# A nanobody against a Pontosvirinae coil-containing protein

The target is a coil-containing protein from Pontosvirinae, and the sequence used here may represent a single domain of it.

Target sequence: MNISPKVIRMTNQANQSVRVQSLRNGSITVSVYGVGGDTAQSGNQKQLTAVCRKFGMTKKSVLEALQD

The site combines a strand near the start of this chain with a helix and the terminal residue at its far end. The binder is a nanobody (VHH).

Starting design: QVQLQESGGGLVQPGGSLRLSCAASGFTFSSYGMSWVRQAPGEGREWVSYIFRNGGSTYYADSVKGRFTIARDNVKNTLYLLMDSLKSDDTAVYYCARPLPGTTVIRNVRALNVWGQGTQVTVSS

Structure prediction before any mutation:
Amino acid sequence: MNISPKVIRMTNQANQSVRVQSLRNGSITVSVYGVGGDTAQSGNQKQLTAVCRKFGMTKKSVLEALQD
Amino acid sequence: QVQLQESGGGLVQPGGSLRLSCAASGFTFSSYGMSWVRQAPGEGREWVSYIFRNGGSTYYADSVKGRFTIARDNVKNTLYLLMDSLKSDDTAVYYCARPLPGTTVIRNVRALNVWGQGTQVTVSS
Repeated sequence: MNISPKVIRMTNQANQSVRVQSLRNGSITVSVYGVGGDTAQSGNQKQLTAVCRKFGMTKKSVLEALQD
Repeated sequence: QVQLQESGGGLVQPGGSLRLSCAASGFTFSSYGMSWVRQAPGEGREWVSYIFRNGGSTYYADSVKGRFTIARDNVKNTLYLLMDSLKSDDTAVYYCARPLPGTTVIRNVRALNVWGQGTQVTVSS
């Protein structure tokens, strides 16, 4: 059984629209239109924190929204 | 056709309470997280609250935390906003809104693509 990808649209600290996508393989990609994106593995908490912070997000807010 | 209809607004004194309802039709309500958004006279739209499609998690703007409660009934296809301890600053038209398919929208009014016509809440001293 495959888990469908999840997409989130949120607003970061700079009032930019942020896209967050998680995949079955555990990757979490955070991106801002016109700026760029980066990817972390969900099992690497330091990497995930760094990627979220790079785009003006907290790891907590991202992980909570991914549960919807 | 996809529709949202708000009701339950009215005139209330400061410290009072209201319950808003939002009836959904024309789409699978239980497949969408849902938002409340408000707009005060002369201001832009302000995000108020969000609830997961299954009702499992809720989110609130700092200005309403502890006073407002979002809820949903997926059997009745209805979204609710329970408002307590109302203040004059809560005076606004309140809208329920649905995001684009496959999207969760939190603390944001962009990418909300279905809106109701709104219900007026007036808190007067």

Numbering runs sequentially along each chain and follows no antibody scheme. All structures and effects on binding described here are computed, and none has been measured at the bench.

In the starting model, the binder's CDR3 lies along the target strand. Binder T104 forms backbone hydrogen bonds with target V7 and R9, binder I106 continues the pairing with R9, and binder R107 and N108 reach target T11. CDR2 covers the other part of the site, where binder Y50, F52 and R53 gather around target D68 and binder Y59 rests against target E64.

Each candidate carries one edit and is compared with the reference, the best design so far. An edit is carried forward only if it improves on that reference.

## 1. G55T

The CDR2 edit G55T is predicted to leave binding about the same. The glycine has no consistent target contact, whereas threonine lies against target D68 and hydrogen-bonds to it through the backbone. The binder also adopts a different pose, so the new contacts cannot be read as a simple addition to the old interface. The starting design remains the reference.

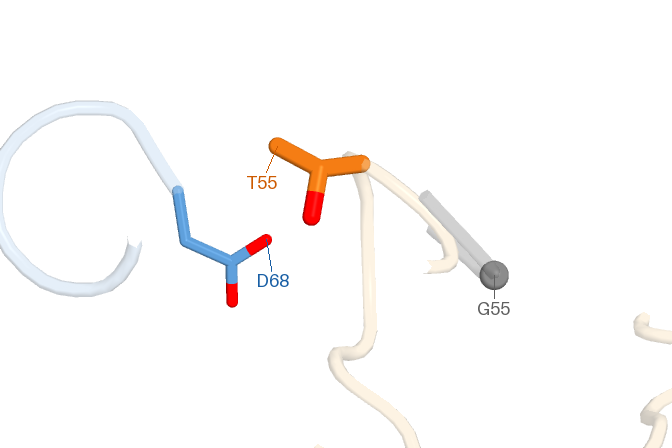
G55T beside target D68, with the old binder laid onto the new pose, the old side chain in gray, the new one in orange and the target in blue. In every panel, a dashed line is a polar contact in that particular model; the text follows the consensus of the predictions, so the two can differ.

## 2. T104Y

In CDR3, T104Y is predicted to weaken binding. Besides pairing with the strand, the threonine touches target I8 and hydrogen-bonds to target D68, linking both parts of the site. The tyrosine variant cannot be placed reliably. Tyrosine keeps a hydroxyl, but carries it on a large ring that probably cannot fit the same space.

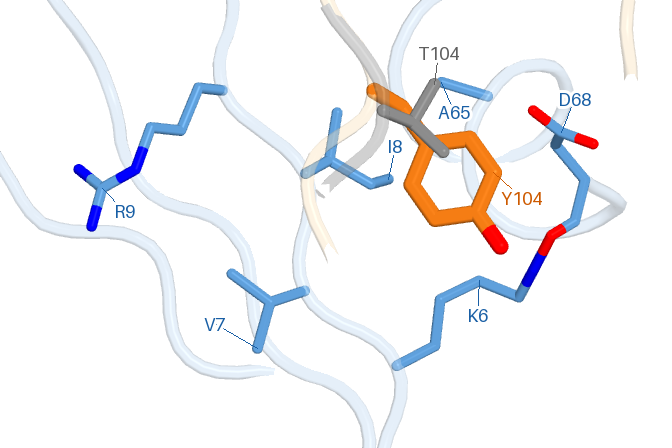
T104Y laid onto the reference pose, with target K6, V7, I8, R9, A65 and D68.

## 3. G102S

Weaker binding is predicted for G102S, also in CDR3. The glycine only grazes target V7, yet with serine the binder's position becomes uncertain. So slight a contact does not explain the loss. One possibility is that the loop needs a backbone shape that glycine adopts more easily than other residues.

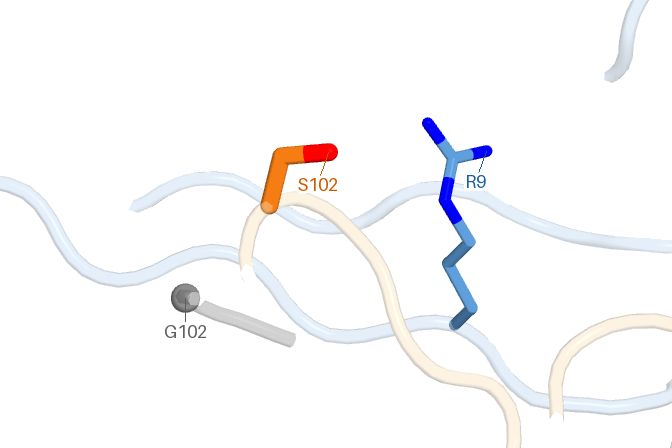
G102S superimposed on the reference pose, with target R9.

## 4. G102L

G102L is predicted to weaken binding. A large hydrophobic side chain replaces the glycine that brushes target V7, and no dependable pose emerges. Since small, polar serine also fares poorly, the difficulty may lie in having any side chain here.

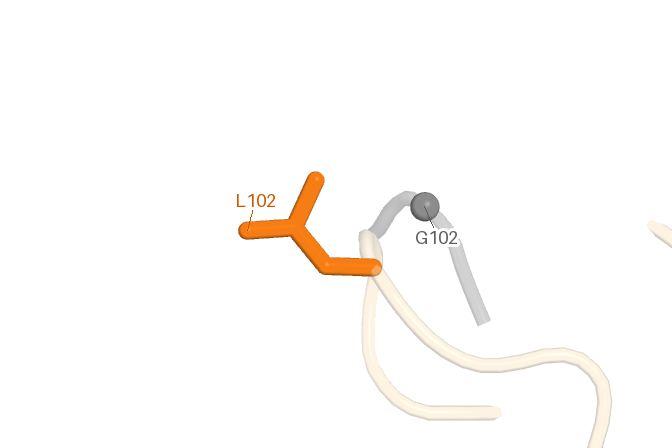
G102L on the reference pose, with no target residue near enough to be drawn.

## 5. Y59I

The model predicts that Y59I, in CDR2, weakens binding. Tyrosine rests against E64 on the target helix, while the isoleucine variant has no well-defined placement. A shorter, branched side chain may lack the reach and flat surface needed to meet this glutamate.

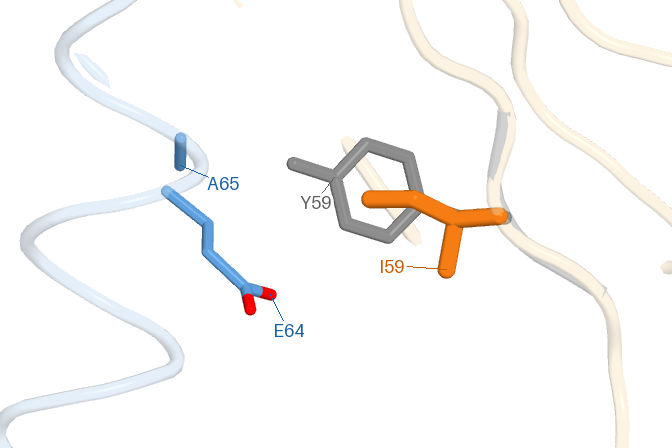
Y59I overlaid on the reference pose, beside target E64 and A65.

## 6. F52N

F52N, another CDR2 edit, is expected to weaken binding. The phenylalanine ring covers target Q67 and D68, and with asparagine the complex is too uncertain for contacts to be assigned. Even polar target residues offer carbon surfaces for packing, which a broad ring probably covers better than a small amide.

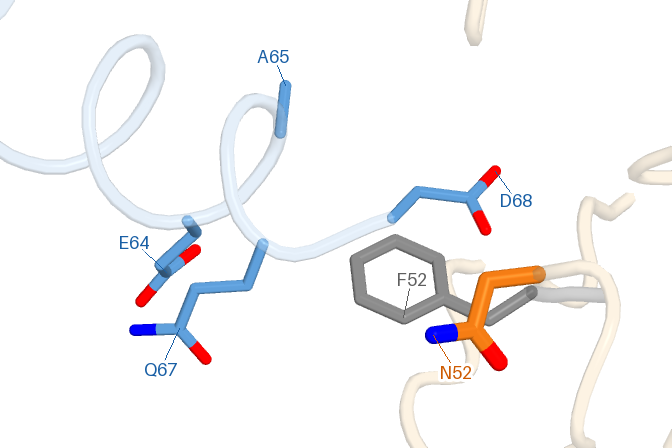
F52N on the reference pose, with target E64, A65, Q67 and D68.

## 7. T103W

The CDR3 edit T103W is predicted to weaken binding. Threonine makes only glancing contact with target V7 and R9, and the tryptophan variant finds no convincing pose. The indole may be too bulky, or the loop may miss threonine's preference for an extended backbone.

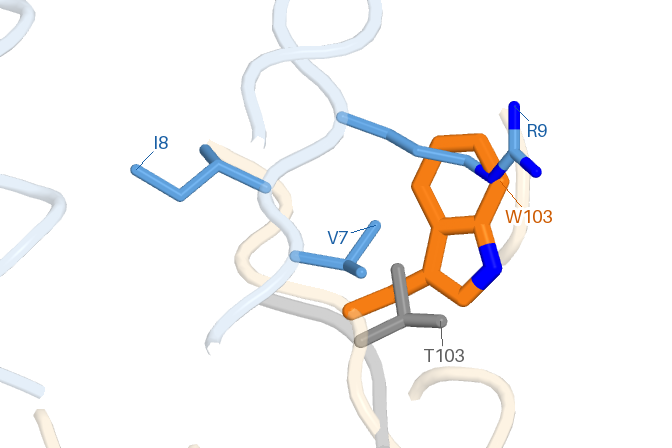
T103W laid onto the reference pose, alongside target V7, I8 and R9.

## 8. T104I

Binding is predicted to weaken with T104I. The reference threonine pairs with target V7 and R9 and hydrogen-bonds to target D68, but the variant's contacts cannot be established. Isoleucine preserves the branching while adding bulk and removing the hydroxyl, which suggests that a strand-friendly shape alone is insufficient.

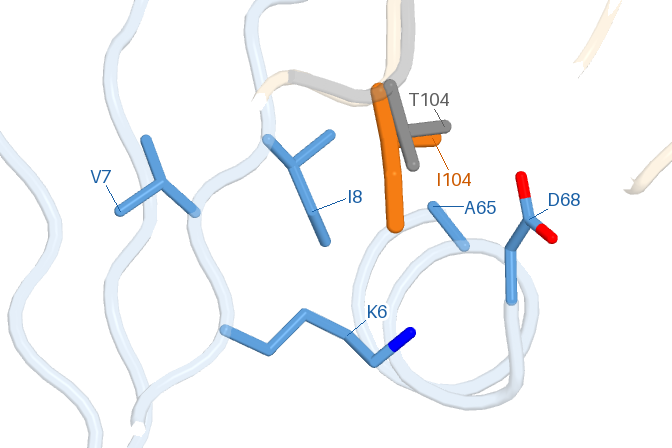
T104I on the reference pose, among target K6, V7, I8, A65 and D68.

## 9. T104E

T104E is predicted to weaken binding. No trustworthy arrangement replaces the threonine's bonds to the target strand and D68. In the reference pose, glutamate would bring a longer, negatively charged side chain near that aspartate, so crowding and repulsion are both plausible.

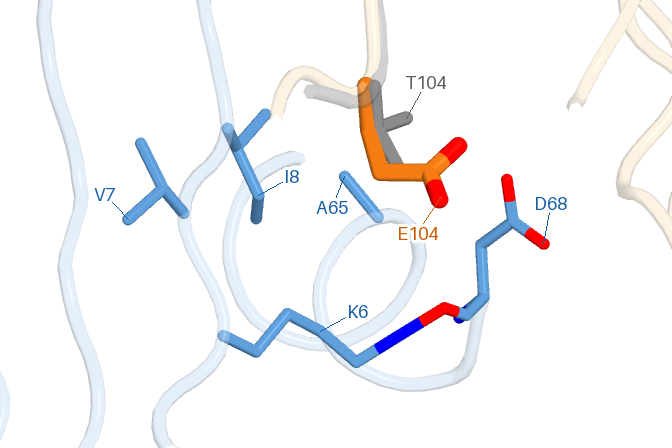
T104E superimposed on the reference pose, with target K6, V7, I8, A65 and D68.

## 10. N108T

Farther along CDR3, N108T is predicted to strengthen binding greatly. Asparagine hydrogen-bonds to target T11 and the backbone of target M10, whereas threonine sits against target R9 and M10. Elsewhere, binder R110 gains a hydrogen bond to target S17, although it also approaches the like-charged R9, and binder I106 loses its contact with target A65.

The compact, branched threonine may seat the loop better along the strand, enough to outweigh the hydrogen bonds given up. This candidate becomes the reference.

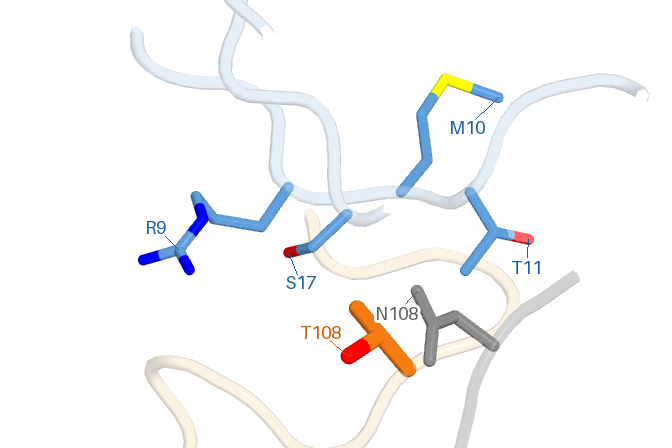
N108T with target R9, M10, T11 and S17.

## 11. T104I with N108T

Applied to the new reference, T104I is predicted to weaken binding sharply. Here the threonine pairs with target V7 and R9, and both touches and hydrogen-bonds to target D68. Isoleucine leaves the pose unresolved, so the gain at binder position 108 does not appear to relieve the need for a small polar residue at 104.

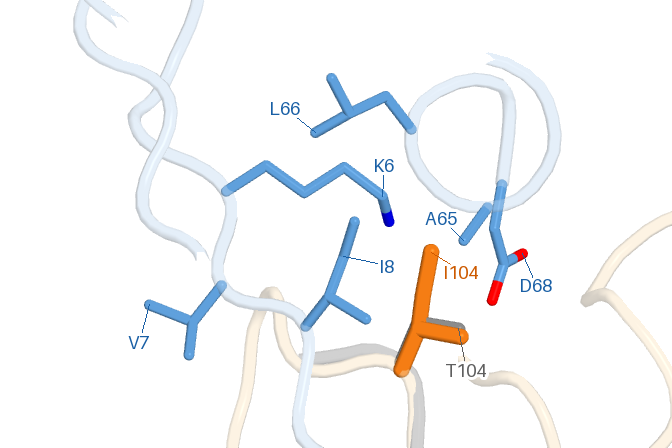
T104I laid onto the reference pose, with target K6, V7, I8, A65, L66 and D68.

## 12. A111G

Stronger binding is predicted for A111G in CDR3. Alanine and glycine alike only skim target R9, so the contacts do not account for the gain. Removing the methyl group may let the loop settle more comfortably. The reference now carries N108T and A111G.

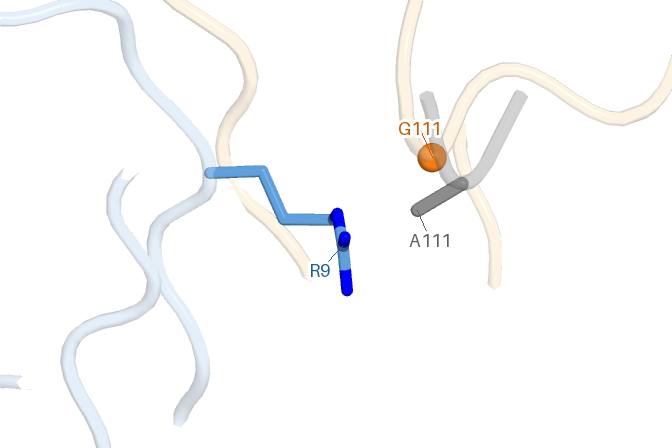
A111G near target R9.

## 13. I106Y

The CDR3 edit I106Y is predicted to weaken binding substantially. Tyrosine retains isoleucine's backbone pairing with target R9, adds packing against target M10 and A65, and hydrogen-bonds to target E64. However, binder F52 loses contact with A65, and the hydrogen bonds from binder Y59 to E64 and from binder T104 to target D68 disappear.

The ring seems to win its contacts at the expense of its neighbors, so an edit has to be judged across the whole interface. The reference keeps I106.

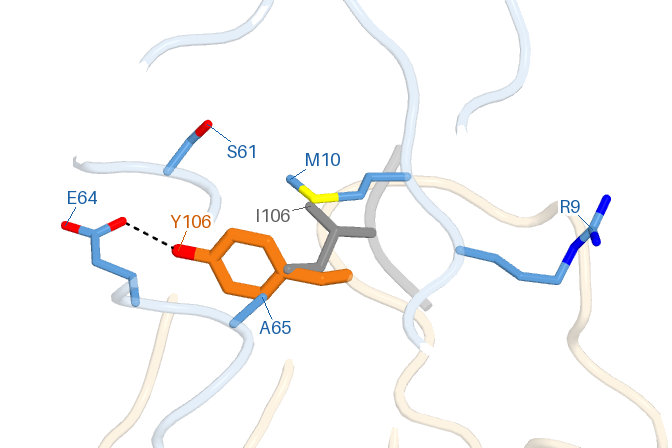
I106Y with target R9, M10, S61, E64 and A65.

## 14. G102A

G102A is expected to weaken binding severely. In the current reference, the glycine forms a main-chain hydrogen bond with the backbone of target V7. With just a methyl group added, the binder can no longer be positioned with confidence. Together with serine and leucine, this points to a backbone geometry or tight fit that favors glycine.

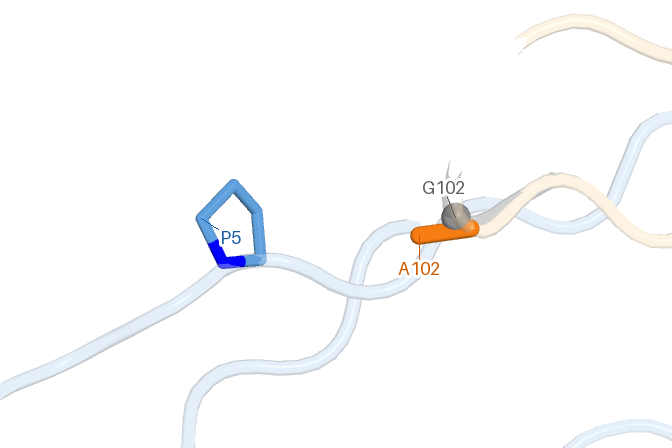
G102A overlaid on the reference pose, near target P5.

## 15. L100E

Near the beginning of CDR3, L100E is predicted to strengthen binding. Leucine has no persistent target contact, while glutamate comes lightly against target R9. Binder Y50 also gains packing against target D68. The acidic side chain may complement the arginine's positive charge, although no salt bridge is seen. L100E joins N108T and A111G in the reference.

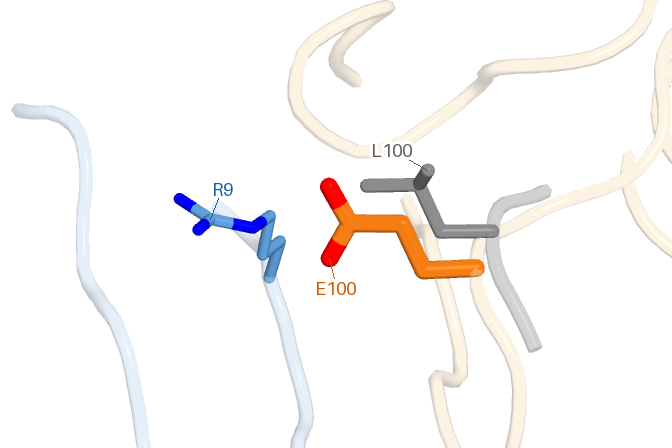
L100E beside target R9.

## 16. T104Y with L100E, N108T and A111G

In this setting, T104Y is predicted to weaken binding greatly. The threonine now hydrogen-bonds to target K6 as well as D68, rests against D68, and maintains its backbone pairing with target V7 and R9. Tyrosine yields no reliable pose, as in the starting design, consistent with a closely fitted position that has little room for a ring. The reference is unchanged.

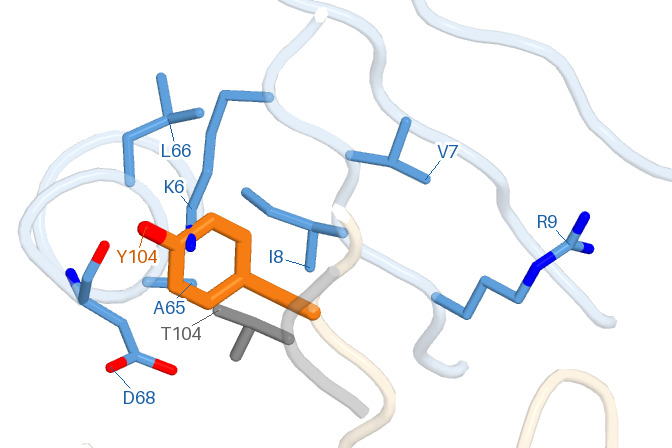
T104Y on the reference pose, with target K6, V7, I8, R9, A65, L66 and D68.

## The resulting design

The best design is candidate 15, which combines L100E, N108T and A111G. It is predicted to bind far more strongly than the starting design, though confidence in its modelled interface is moderate.

Final sequence: QVQLQESGGGLVQPGGSLRLSCAASGFTFSSYGMSWVRQAPGEGREWVSYIFRNGGSTYYADSVKGRFTIARDNVKNTLYLLMDSLKSDDTAVYYCARPEPGTTVIRTVRGLNVWGQGTQVTVSS

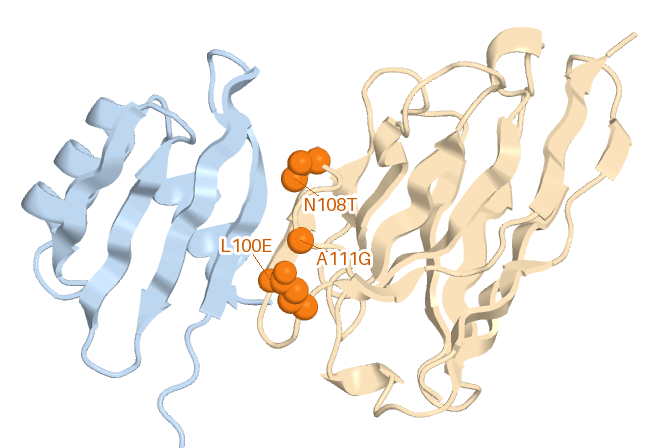
The whole final complex, with the target in pale blue, the binder in pale orange and the edits L100E, N108T and A111G as orange spheres.

## What this target wants from a binder

The predictions favor a CDR3 that pairs with the target strand, using the backbones of binder G102, T104 and I106 to hold target V7 and R9. Glycine is preferred at binder position 102, and threonine over tryptophan at 103. At 104, a small hydroxyl-bearing threonine bridges the strand and target D68, and it outperforms every replacement tried.

Around this core, the models favor a compact threonine at binder position 108 against target R9, an acidic residue at 100 near the same arginine, and glycine at 111. Binder R107 and R110 extend the hydrogen bonding to target T11 and S17, respectively, although neither is varied here.

In CDR2, the predictions favor aromatic side chains, with binder F52 covering target A65, Q67 and D68, and binder Y59 hydrogen-bonding to target E64. Binder Y50 and R53, also unvaried, hold D68 through hydrogen bonding and, for the arginine, a salt bridge.

The predictions argue against adding a side chain at binder position 102, placing large rings at 103, 104 or 106, putting a hydrophobic or acidic residue at 104, and trading the rings at 52 and 59 for the smaller side chains tried. Extra contacts appear to be of little value when they displace those that tie the two parts of the site together.